Substitutions in an antibody Fv against a Lentilactobacillus DUF4649 domain-containing protein

The starting design pairs a VH and a VL domain: VH: QVQLKQSGPGLVQPSQSLSITCTVSGFSLTSYGVHWVRQSPGKGLEWLGVITGNGKIIYNTPFTSRLSINKDNSKSQVFFKMNSLQSNDTAIYYCARRNIGAGRFFEYWGQGTLVTVSA VL: DILLTQSPVILSVSPGERVSFSCRASQSSGVIIHWYQQRTNGSPRLLIKYDKESADGIPSRFSGSGSGTDFTLSINSVESEDIADYYCQQYHNKVYTFGAGTKLELK

The target has the sequence: MLEITYKNGSSLSKISYNSVEDFIANQRLETPDLEDYYEITSVTIDGKELQLSDSTILGLYKQLTA

Structure prediction before any mutation:
């Protein structure tokens, strides 16, 4: 389970995916759930915090598809 | 080798419709969307819309009322139709394919179709 | 929609000179810039993606920089084959937009 906490304007929001593959597939859509520029404040995979070199949705996508 | 080939140039009278066929090779229309972009002296490069791999269609707002995009996956063809053309619709029309994934940049472009709307 | 303003309209340079192309975004949040070259009678060709990353097969003399609202494409030593129009592009909130372009010409 991939869980993402991100900023949408001034408020924090949270979204979950059953797997990393489901997140990757969603971000490949023309209109994904999350914009590339949203700032990530926290991301976990099966409850374990993932460290990001670029704390944006784009950065997460690039790190998970590397 | 990825290629997008467009139907030839067109002369269109005012108020008539434009139709362009984009024939693709080297990729499946079920896996990638095909975008349409035009280039005119007055407005430069303008994104017009996309038909996605799943067949969802998104139009740029100014064109929603007069633009129609369809495809035939088995023939690897995308059909672009624009109604009610006026002189300021004179442009080179491109089909293009963007990268898969984030970033949203156009990696492959058709050769362009010059469309002239007569006065 | 995010408006991209490119300047100048025309750059006139001698071969071997360094040249820079400016692209300014109408807002700072969420802008990622890609750059294209278009030669006379040609289709656009991707040069730089994600502000600064070279596309495949692009000569090392091309580079991208910038962040926020101000982005730059540079050619560190202009060659005659670089005569073209140059465009910046972004995607935001379901819309793709392009700058109006900068023409590079030789003196």
């Amino acid at each position: 389970m991939l869980e993402i906490t991100y900023k949408n304007g001034s408020s924090l929001s949270k979204i979950s995916y059953n797997s990393v593959e489901d997140f990757i597939a969603n971000q490949r859509l023309e209109t994904p759930d999350l914009e590339d520029y949203y700032e990530i404040t926290s991301v976990t995979i099966d409850g374990k915090e993932l460290q990001l070199s670029d704390s944006t949705i784009l950065g997460l996508y690039k790190q998970l598809t590397a | 080798q990825v290629q997008l080939k467009q139907s030839g140039p067109g002369l269109v009278q005012p108020s008539q419709s434009l139709s362009i066929t984009c024939t693709v090779s080297g990729f499946s229309l079920t896996s990638y969307g095909v975008h349409w972009v035009r280039q005119s002296p007055g407005k430069g490069l303008e994104w017009l819309g996309v038909i996605t791999g799943n067949g969802k269609i998104i139009y740029n707002t100014p064109f929603t009322s007069r633009l129609s995009i369809n495809k035939d996956n088995s023939k690897s063809q995308v059909f672009f139709k624009m109604n009610s053309l006026q002189s300021n619709d004179t442009a080179i029309y491109y089909c293009a394919r963007r990268n898969i994934g984030a970033g949203r940049f156009f990696e492959y472009w058709g050769q362009g179709t010059l469309v002239t709307v007569s006065a | 929609d995010i408006l991209l303003t490119q300047s100048p309209v025309i750059l006139s340079v001698s071969p071997g000179e360094r040249v820079s192309f400016s692209c300014r975004a109408s807002q700072s949040s969420g802008v990622i810039i890609h750059w294209y070259q278009q030669r006379t009678n040609g289709s656009p060709r991707l040069l730089i993606k994600y502000d600064k990353e070279s596309a495949d097969g692009i000569p090392s003399r091309f580079s991208g920089s910038g962040s926020g609202t101000d982005f730059t494409l540079s050619i560190n030593s202009v060659e005659s084959e670089d005569i073209a129009d140059y465009y910046c592009q972004q995607y935001h909130n379901k819309v793709y937009t392009f700058g109006a372009g900068t023409k590079l010409e030789l003196k």

Structures and outcomes here are all computed, with no experiment behind them. Numbering is sequential along each chain. Binder residues carry VH or VL, and unlabelled residues are the target's.

The Fv sits across a target loop and neighbouring helical residues. Glu30, in that loop, forms salt bridges with VH Arg98 and VH Arg104, hydrogen-bonds to VL Tyr96, and lies against VH Val50 and VH Thr52. Elsewhere, CDR-H3 reaches Arg28, Asp36 and Tyr61. VH Lys56 and VL Lys94 meet Thr31, VL His92 hydrogen-bonds to Tyr37, VL Tyr50 rests on Leu58 and Lys62, and VL Glu53 pairs with Lys62. Each mutant is made from, and compared with, the reference, meaning the best design so far.

1. VH Gly53 in CDR-H2 has no stable target contact, while VH Ile100 in CDR-H3 leans on Arg28. Is the VH G53A, VH I100S mutant predicted to bind more tightly or more loosely than the reference? Prediction: more tightly, and both substitutions carry forward. VH Ala53 makes no lasting contact and VH Ser100 only grazes Arg28. However, VH His35 now hydrogen-bonds to Glu30 and VH Arg98 to the Arg28 backbone, while the bonds from VH Gly103 to Asp36 and VL Tyr96 to Glu30 disappear. The interface may settle better, though neither substitution can be credited alone.

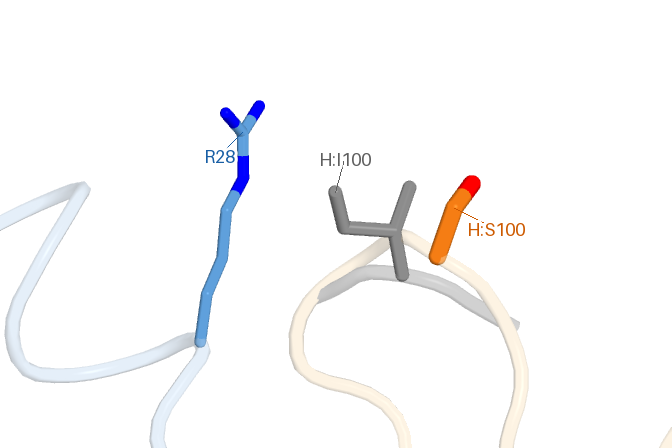
VH I100S beside Arg28, with the old side chain gray, the new one orange and the target blue. These views use one predicted model apiece and draw its polar contacts as dashes; some don't hold up in repeat predictions, and the text doesn't count them.

2. VH Arg104 in CDR-H3 now hydrogen-bonds to the backbone of Gln27 and Leu29 and rests on Pro32; VL Gly30 in CDR-L1 skims Tyr37. Is VH R104E with VL G30D expected to keep, gain or lose binding? Prediction: likely to lose a great deal. VH Glu104 still meets Pro32 but cannot donate those hydrogen bonds, and its charge approaches the like-charged Asp36. VL Asp30 settles against Tyr37, which VL His92 no longer rests on. The charge reversal is the likelier culprit, but is not isolated.

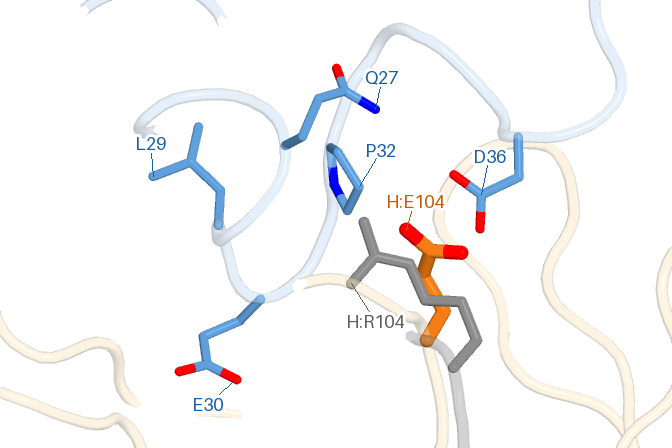
VH R104E with Gln27, Leu29, Glu30, Pro32 and Asp36.

3. VH Ile57 in CDR-H2 has no persistent contact with the target. Should VH I57T be classed as enhancing, reducing or neutral for predicted affinity? Prediction: affinity-enhancing, and this mutant becomes the reference. VH Thr57 also stays off the target, although VL Lys94 gains contact with Thr31. The effect is presumably indirect, and the contacts do little to explain it.

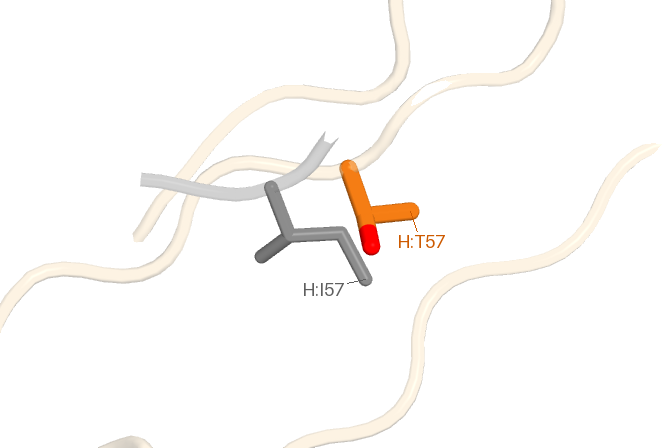
VH I57T, with no target residue near enough to draw.

4. VH Gly101 in CDR-H3 brushes Arg28 and Tyr61, and VL Tyr91 in CDR-L3 brushes Glu30 and Glu35. What do VH G101S and VL Y91F do to the modelled interaction? Prediction: they tighten it, and both are kept. VH Ser101 brings a hydroxyl and forms a hydrogen bond with Tyr61, while VL Phe91 has the same faint contacts as before. The new bond is a plausible cause, although this pair alone cannot establish that.

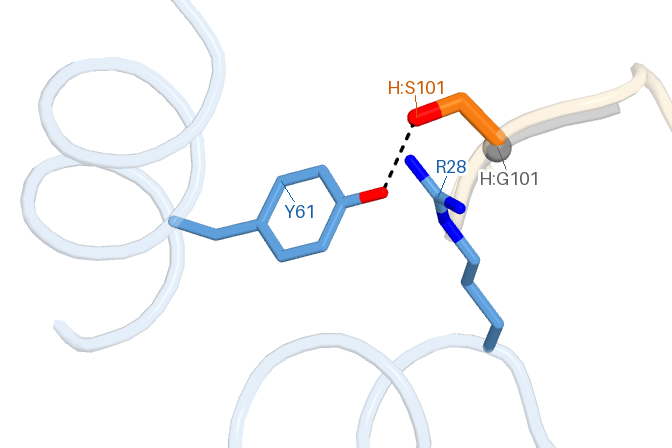
VH G101S with Arg28 and Tyr61.

5. VH Ser101 hydrogen-bonds to Tyr61. Does the reversion VH S101G hurt predicted binding? Prediction: yes, it hurts. Glycine goes back to grazing Arg28 and Tyr61, and new packing by VH Ile58 on Thr31 and VL Ile32 on Tyr37 and Leu58 does not compensate. With VL Phe91 unchanged, this isolates the serine's benefit, which probably comes from its hydrogen bond.

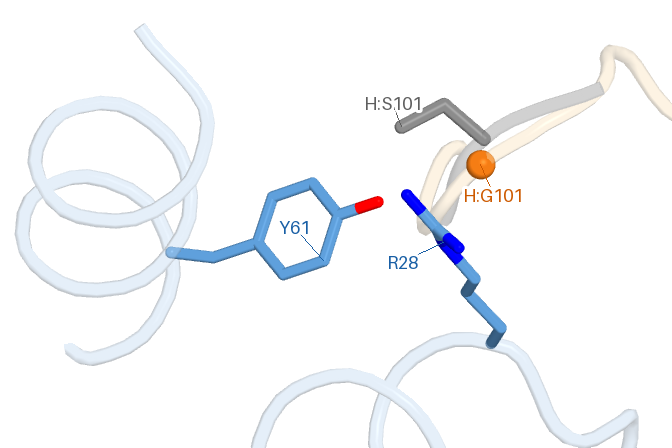
VH S101G with Arg28 and Tyr61.

6. VH Ala102 in CDR-H3 nestles against Gln27, Arg28 and Tyr61. Is it true that VH A102L would leave predicted binding unaffected? Prediction: no, binding would drop sharply. Leucine keeps Gln27 and Tyr61 and reaches Asp36 and Leu58, but leaves Arg28, and VH Ser101 loses its bond to Tyr61. The bulkier side chain probably shifts the loop in a space suited to something small.

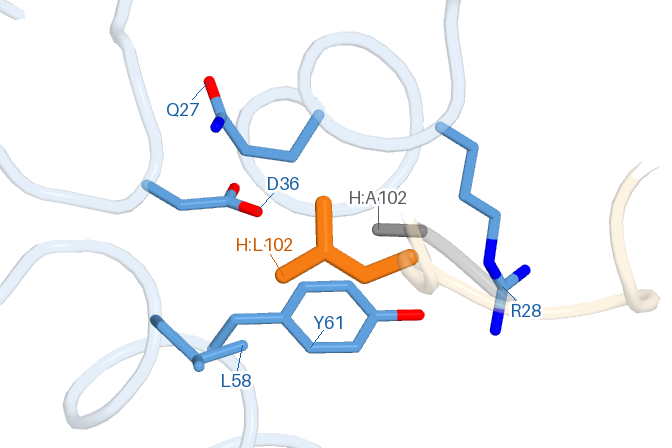
VH A102L among Gln27, Arg28, Asp36, Leu58 and Tyr61.

7. The reference still has VH Ala102 against Gln27, Arg28 and Tyr61. Would VH A102S be predicted to bind more tightly or more loosely? Prediction: neither; it binds about as well, and alanine stays. Serine holds on to Gln27 and Tyr61 but not Arg28. This suggests that small size matters more here than either hydrophobicity or the Arg28 contact.

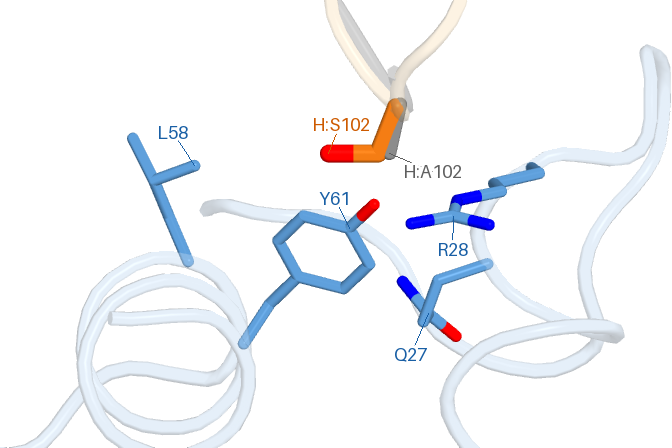
VH A102S among Gln27, Arg28, Leu58 and Tyr61.

8. VH Val50 in CDR-H2 lies against Glu30, and VH Ser100 lightly touches Arg28. Is VH V50D with VH S100A expected to keep, gain or lose binding? Prediction: likely to lose heavily. VH Asp50 puts a negative charge beside Glu30, and VH Ala100 has no steady contact. Repulsion and lost packing at Glu30 are the probable causes, though the substitutions are not separated.

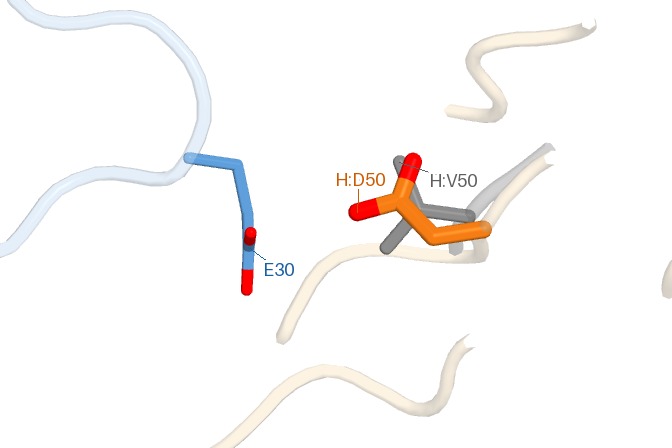
VH V50D beside Glu30.

9. VL Asn93 in CDR-L3 has glancing contact with Glu35 and Tyr37. Is VL N93S enhancing, reducing or neutral for predicted affinity? Prediction: affinity-neutral, so the reference stands. A backbone hydrogen bond appears between VL Ser93 and Glu35. An added bond need not be a net gain, perhaps because water can satisfy the same groups at the edge of an interface.

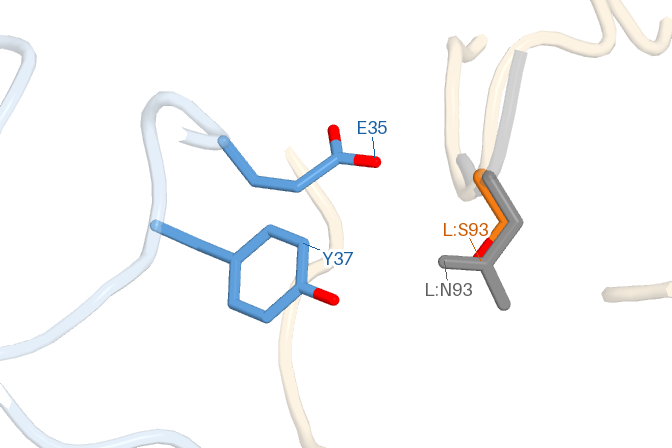
VL N93S with Glu35 and Tyr37.

10. VH Arg98 in CDR-H3 forms a salt bridge with Glu30 and a hydrogen bond to the Arg28 backbone. What does VH R98S do to the modelled interaction? Prediction: it loosens it severely. No reliable bound arrangement emerges, so new contacts cannot be described. Serine has neither arginine's reach nor its charge, which suggests that those interactions anchor the Fv.

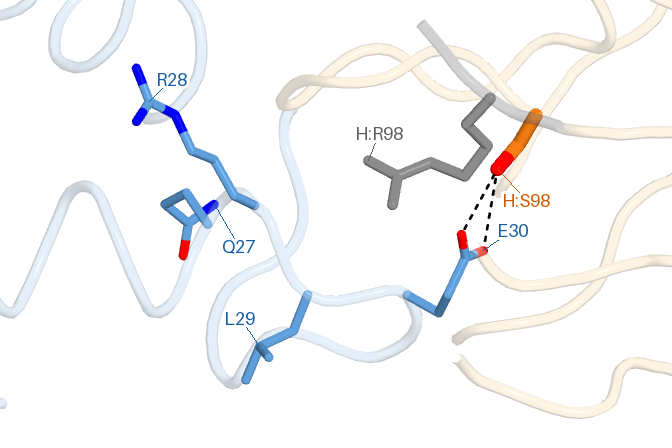
VH R98S with Gln27, Arg28, Leu29 and Glu30.

11. VH His35 in CDR-H1 touches and hydrogen-bonds to Glu30; VH Arg104 engages Pro32 and the backbone of Gln27 and Leu29. Does VH H35R with VH R104L hurt predicted binding? Prediction: yes, badly. VH Arg35 gains a salt bridge to Glu30, but VH Arg98 loses its own. VH Leu104 retains only Pro32, and the VH Ser101 bond to Tyr61 goes. The new arginine seems to displace an existing partner while leucine gives up the backbone bonds; either could be costly.

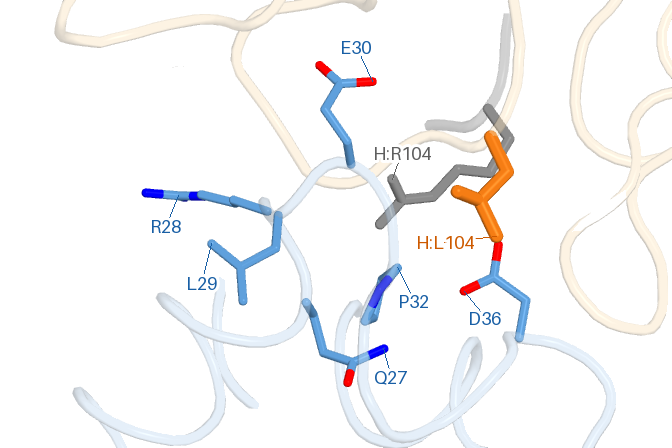
VH R104L with Gln27, Arg28, Leu29, Glu30, Pro32 and Asp36.

12. VH Ala102 contacts Gln27, Arg28 and Tyr61, and VL Lys94 in CDR-L3 rests on Thr31. Would VH A102P with VL K94N leave predicted binding unaffected? Prediction: no, it would fall steeply. VL Asn94 still meets Thr31, and VH Pro102 keeps Gln27 and Tyr61, but VH Ser101 no longer bonds to Tyr61. Proline's rigid backbone may distort CDR-H3, although a cost from VL K94N cannot be excluded.

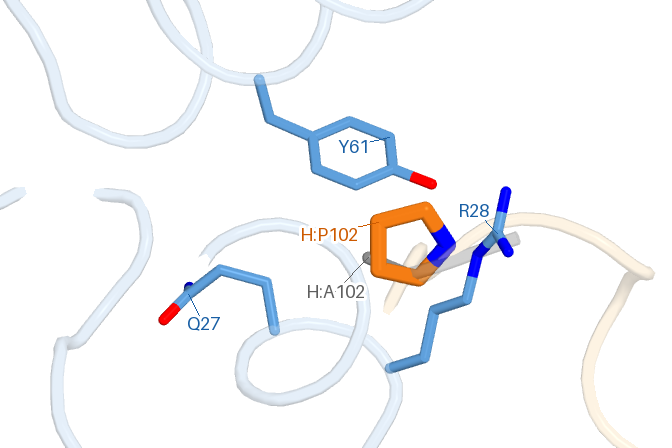
VH A102P with Gln27, Arg28 and Tyr61.

13. VH Ser101 bonds to Tyr61, while VL Asn93 skims Glu35 and Tyr37. Is the VH S101L, VL N93H mutant predicted to bind more tightly or more loosely than the reference? Prediction: more loosely. VL His93 gains a hydrogen bond to Tyr37, but VH Leu101 merely brushes Arg28 and Tyr61. The result is consistent with the glycine reversion, which also removed the serine hydroxyl, though the histidine's own effect is unknown.

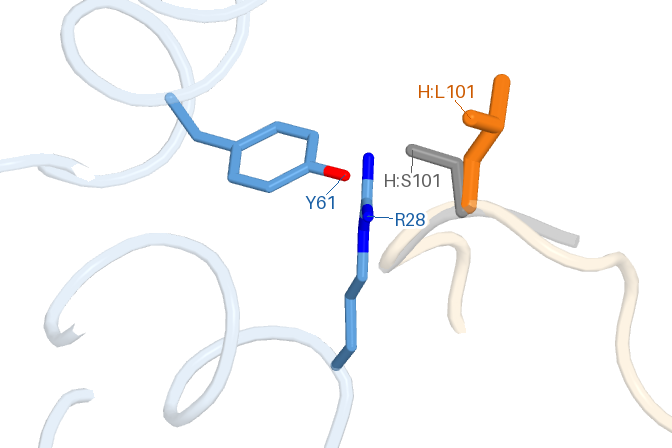
VH S101L with Arg28 and Tyr61.

14. VH Ala102 sits against Gln27, Arg28 and Tyr61. Is VH A102M expected to keep, gain or lose binding? Prediction: likely to lose binding. Like leucine, methionine contacts Gln27, Asp36, Leu58 and Tyr61, and here VL Lys94 comes away from Thr31. Bulk again seems unwelcome. The loss is milder than with leucine, perhaps because a flexible, unbranched chain lets VH Ser101 keep its bond.

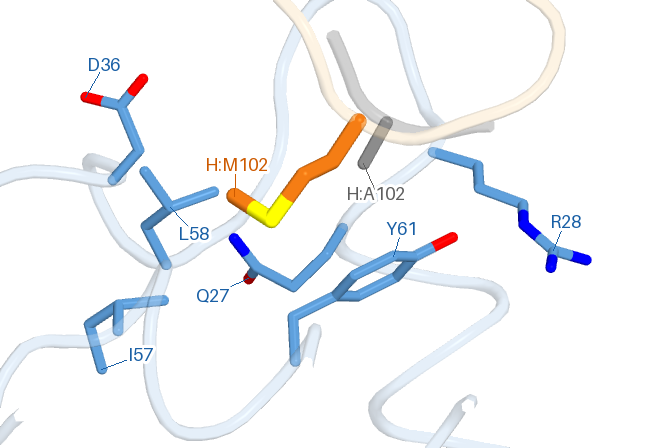
VH A102M among Gln27, Arg28, Asp36, Ile57, Leu58 and Tyr61 of the target.

15. VH Arg98 holds Glu30 and the Arg28 backbone, and VH Ser100 grazes Arg28. Is VH R98S with VH S100A enhancing, reducing or neutral for predicted affinity? Prediction: strongly affinity-reducing. Once again the complex cannot be placed with confidence. VH R98S alone has the same effect, so VH S100A provides no rescue, and little else can be learned about it.

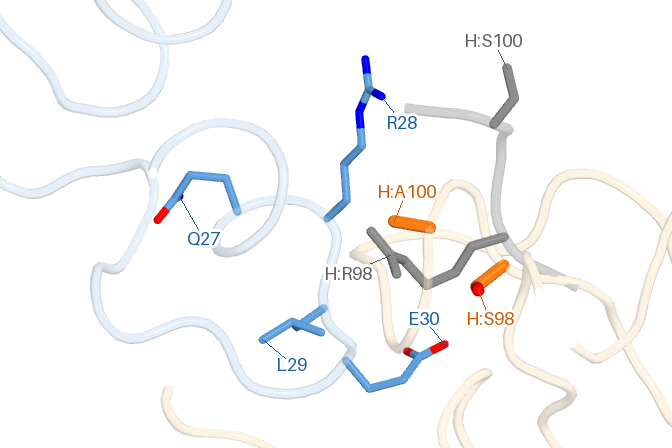
VH R98S and VH S100A laid onto the reference's pose, with Gln27, Arg28, Leu29 and Glu30.

16. VH Thr52 in CDR-H2 touches Glu30, and VL Tyr50 in CDR-L2 lies on Leu58 and Lys62. What do VH T52Y and VL Y50W do to the modelled interaction? Prediction: they loosen it greatly. VL Trp50 keeps the same partners and VH Tyr52 adds Thr31, but VH His35 and VH Val50 no longer fit closely against Glu30. The larger rings may prise that pocket open, though their shares cannot be separated.

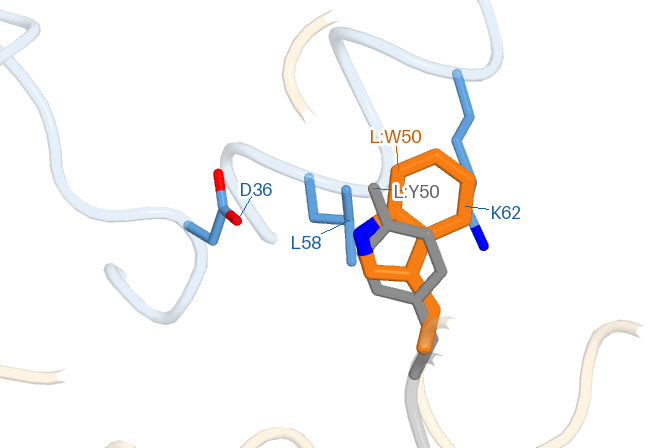
VL Y50W with Asp36, Leu58 and Lys62.

17. VH Arg98 pairs with Glu30 and bonds to the Arg28 backbone. Does VH R98L hurt predicted binding? Prediction: yes, substantially. Leucine hardly reaches Glu30, which also loses its packing with VH His35 and VH Val50. New hydrogen bonds, including one from the VH Gly33 backbone to Glu30, do not make up the loss. Since both serine and leucine fare poorly, arginine's charged, hydrogen-bonding tip is probably what counts.

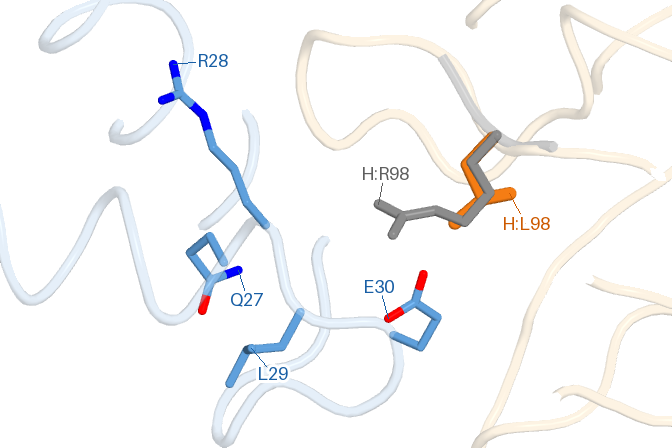
VH R98L with Gln27, Arg28, Leu29 and Glu30.

18. VH Val50 sits against Glu30. Would VH V50N leave predicted binding unaffected? Prediction: no, it would drop a long way. Asparagine makes only faint contact with Glu30, and VH His35 loses its packing there too. Because asparagine is uncharged, repulsion need not be the whole story for the earlier aspartate; valine's compact nonpolar shape appears to matter.

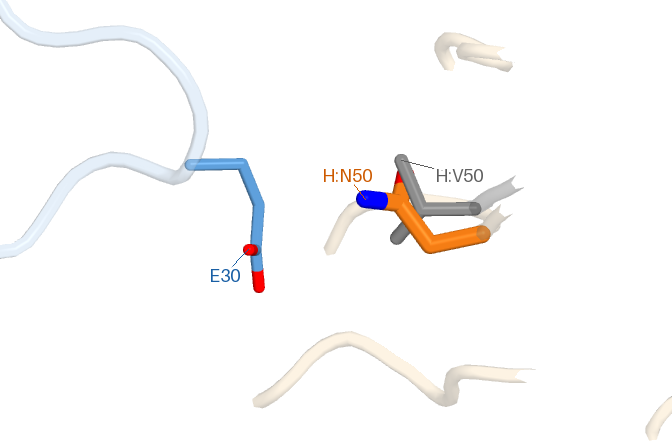
VH V50N beside Glu30.

The best design overall is mutant 4, carrying VH G53A, I57T, I100S and G101S with VL Y91F. Its modelled interface is confident, and it is predicted to bind far better than the starting design. Its sequence is: VH: QVQLKQSGPGLVQPSQSLSITCTVSGFSLTSYGVHWVRQSPGKGLEWLGVITANGKTIYNTPFTSRLSINKDNSKSQVFFKMNSLQSNDTAIYYCARRNSSAGRFFEYWGQGTLVTVSA VL: DILLTQSPVILSVSPGERVSFSCRASQSSGVIIHWYQQRTNGSPRLLIKYDKESADGIPSRFSGSGSGTDFTLSINSVESEDIADYYCQQFHNKVYTFGAGTKLELK

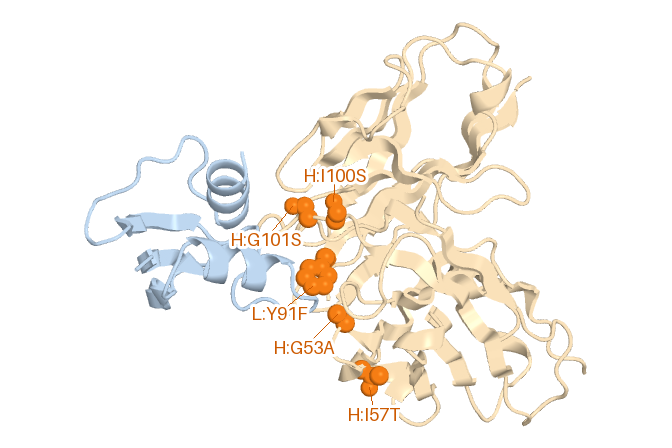
The final complex, with the target pale blue, the binder pale orange and side chains that differ from the start as orange spheres.

The predictions favor a binder built around the target's Glu30, with arginine at VH 98 for the salt bridge, histidine at VH 35 for a hydrogen bond, and compact valine and threonine at VH 50 and 52 as walls. They favor arginine at VH 104 to bond with the backbone of Gln27 and Leu29, serine at VH 101 to bond with Tyr61, and a small alanine or serine at VH 102. The evidence for VH 35, 52 and 104 comes only from paired substitutions.

VL completes the modelled interface with Ile32 against target Asp36, Tyr50 and Glu53 at the target's Leu58 and Lys62 patch, His92 at target Tyr37, and Lys94 at target Thr31, although none of these is tested alone.

The predictions disfavor losing either CDR-H3 arginine, placing acidic side chains near Glu30 or Asp36, making VH 50 polar, and putting bulk, or probably proline, at VH 102. Extra contacts tend not to help predicted binding when they come at the expense of the Glu30 pocket or the serine's bond to Tyr61.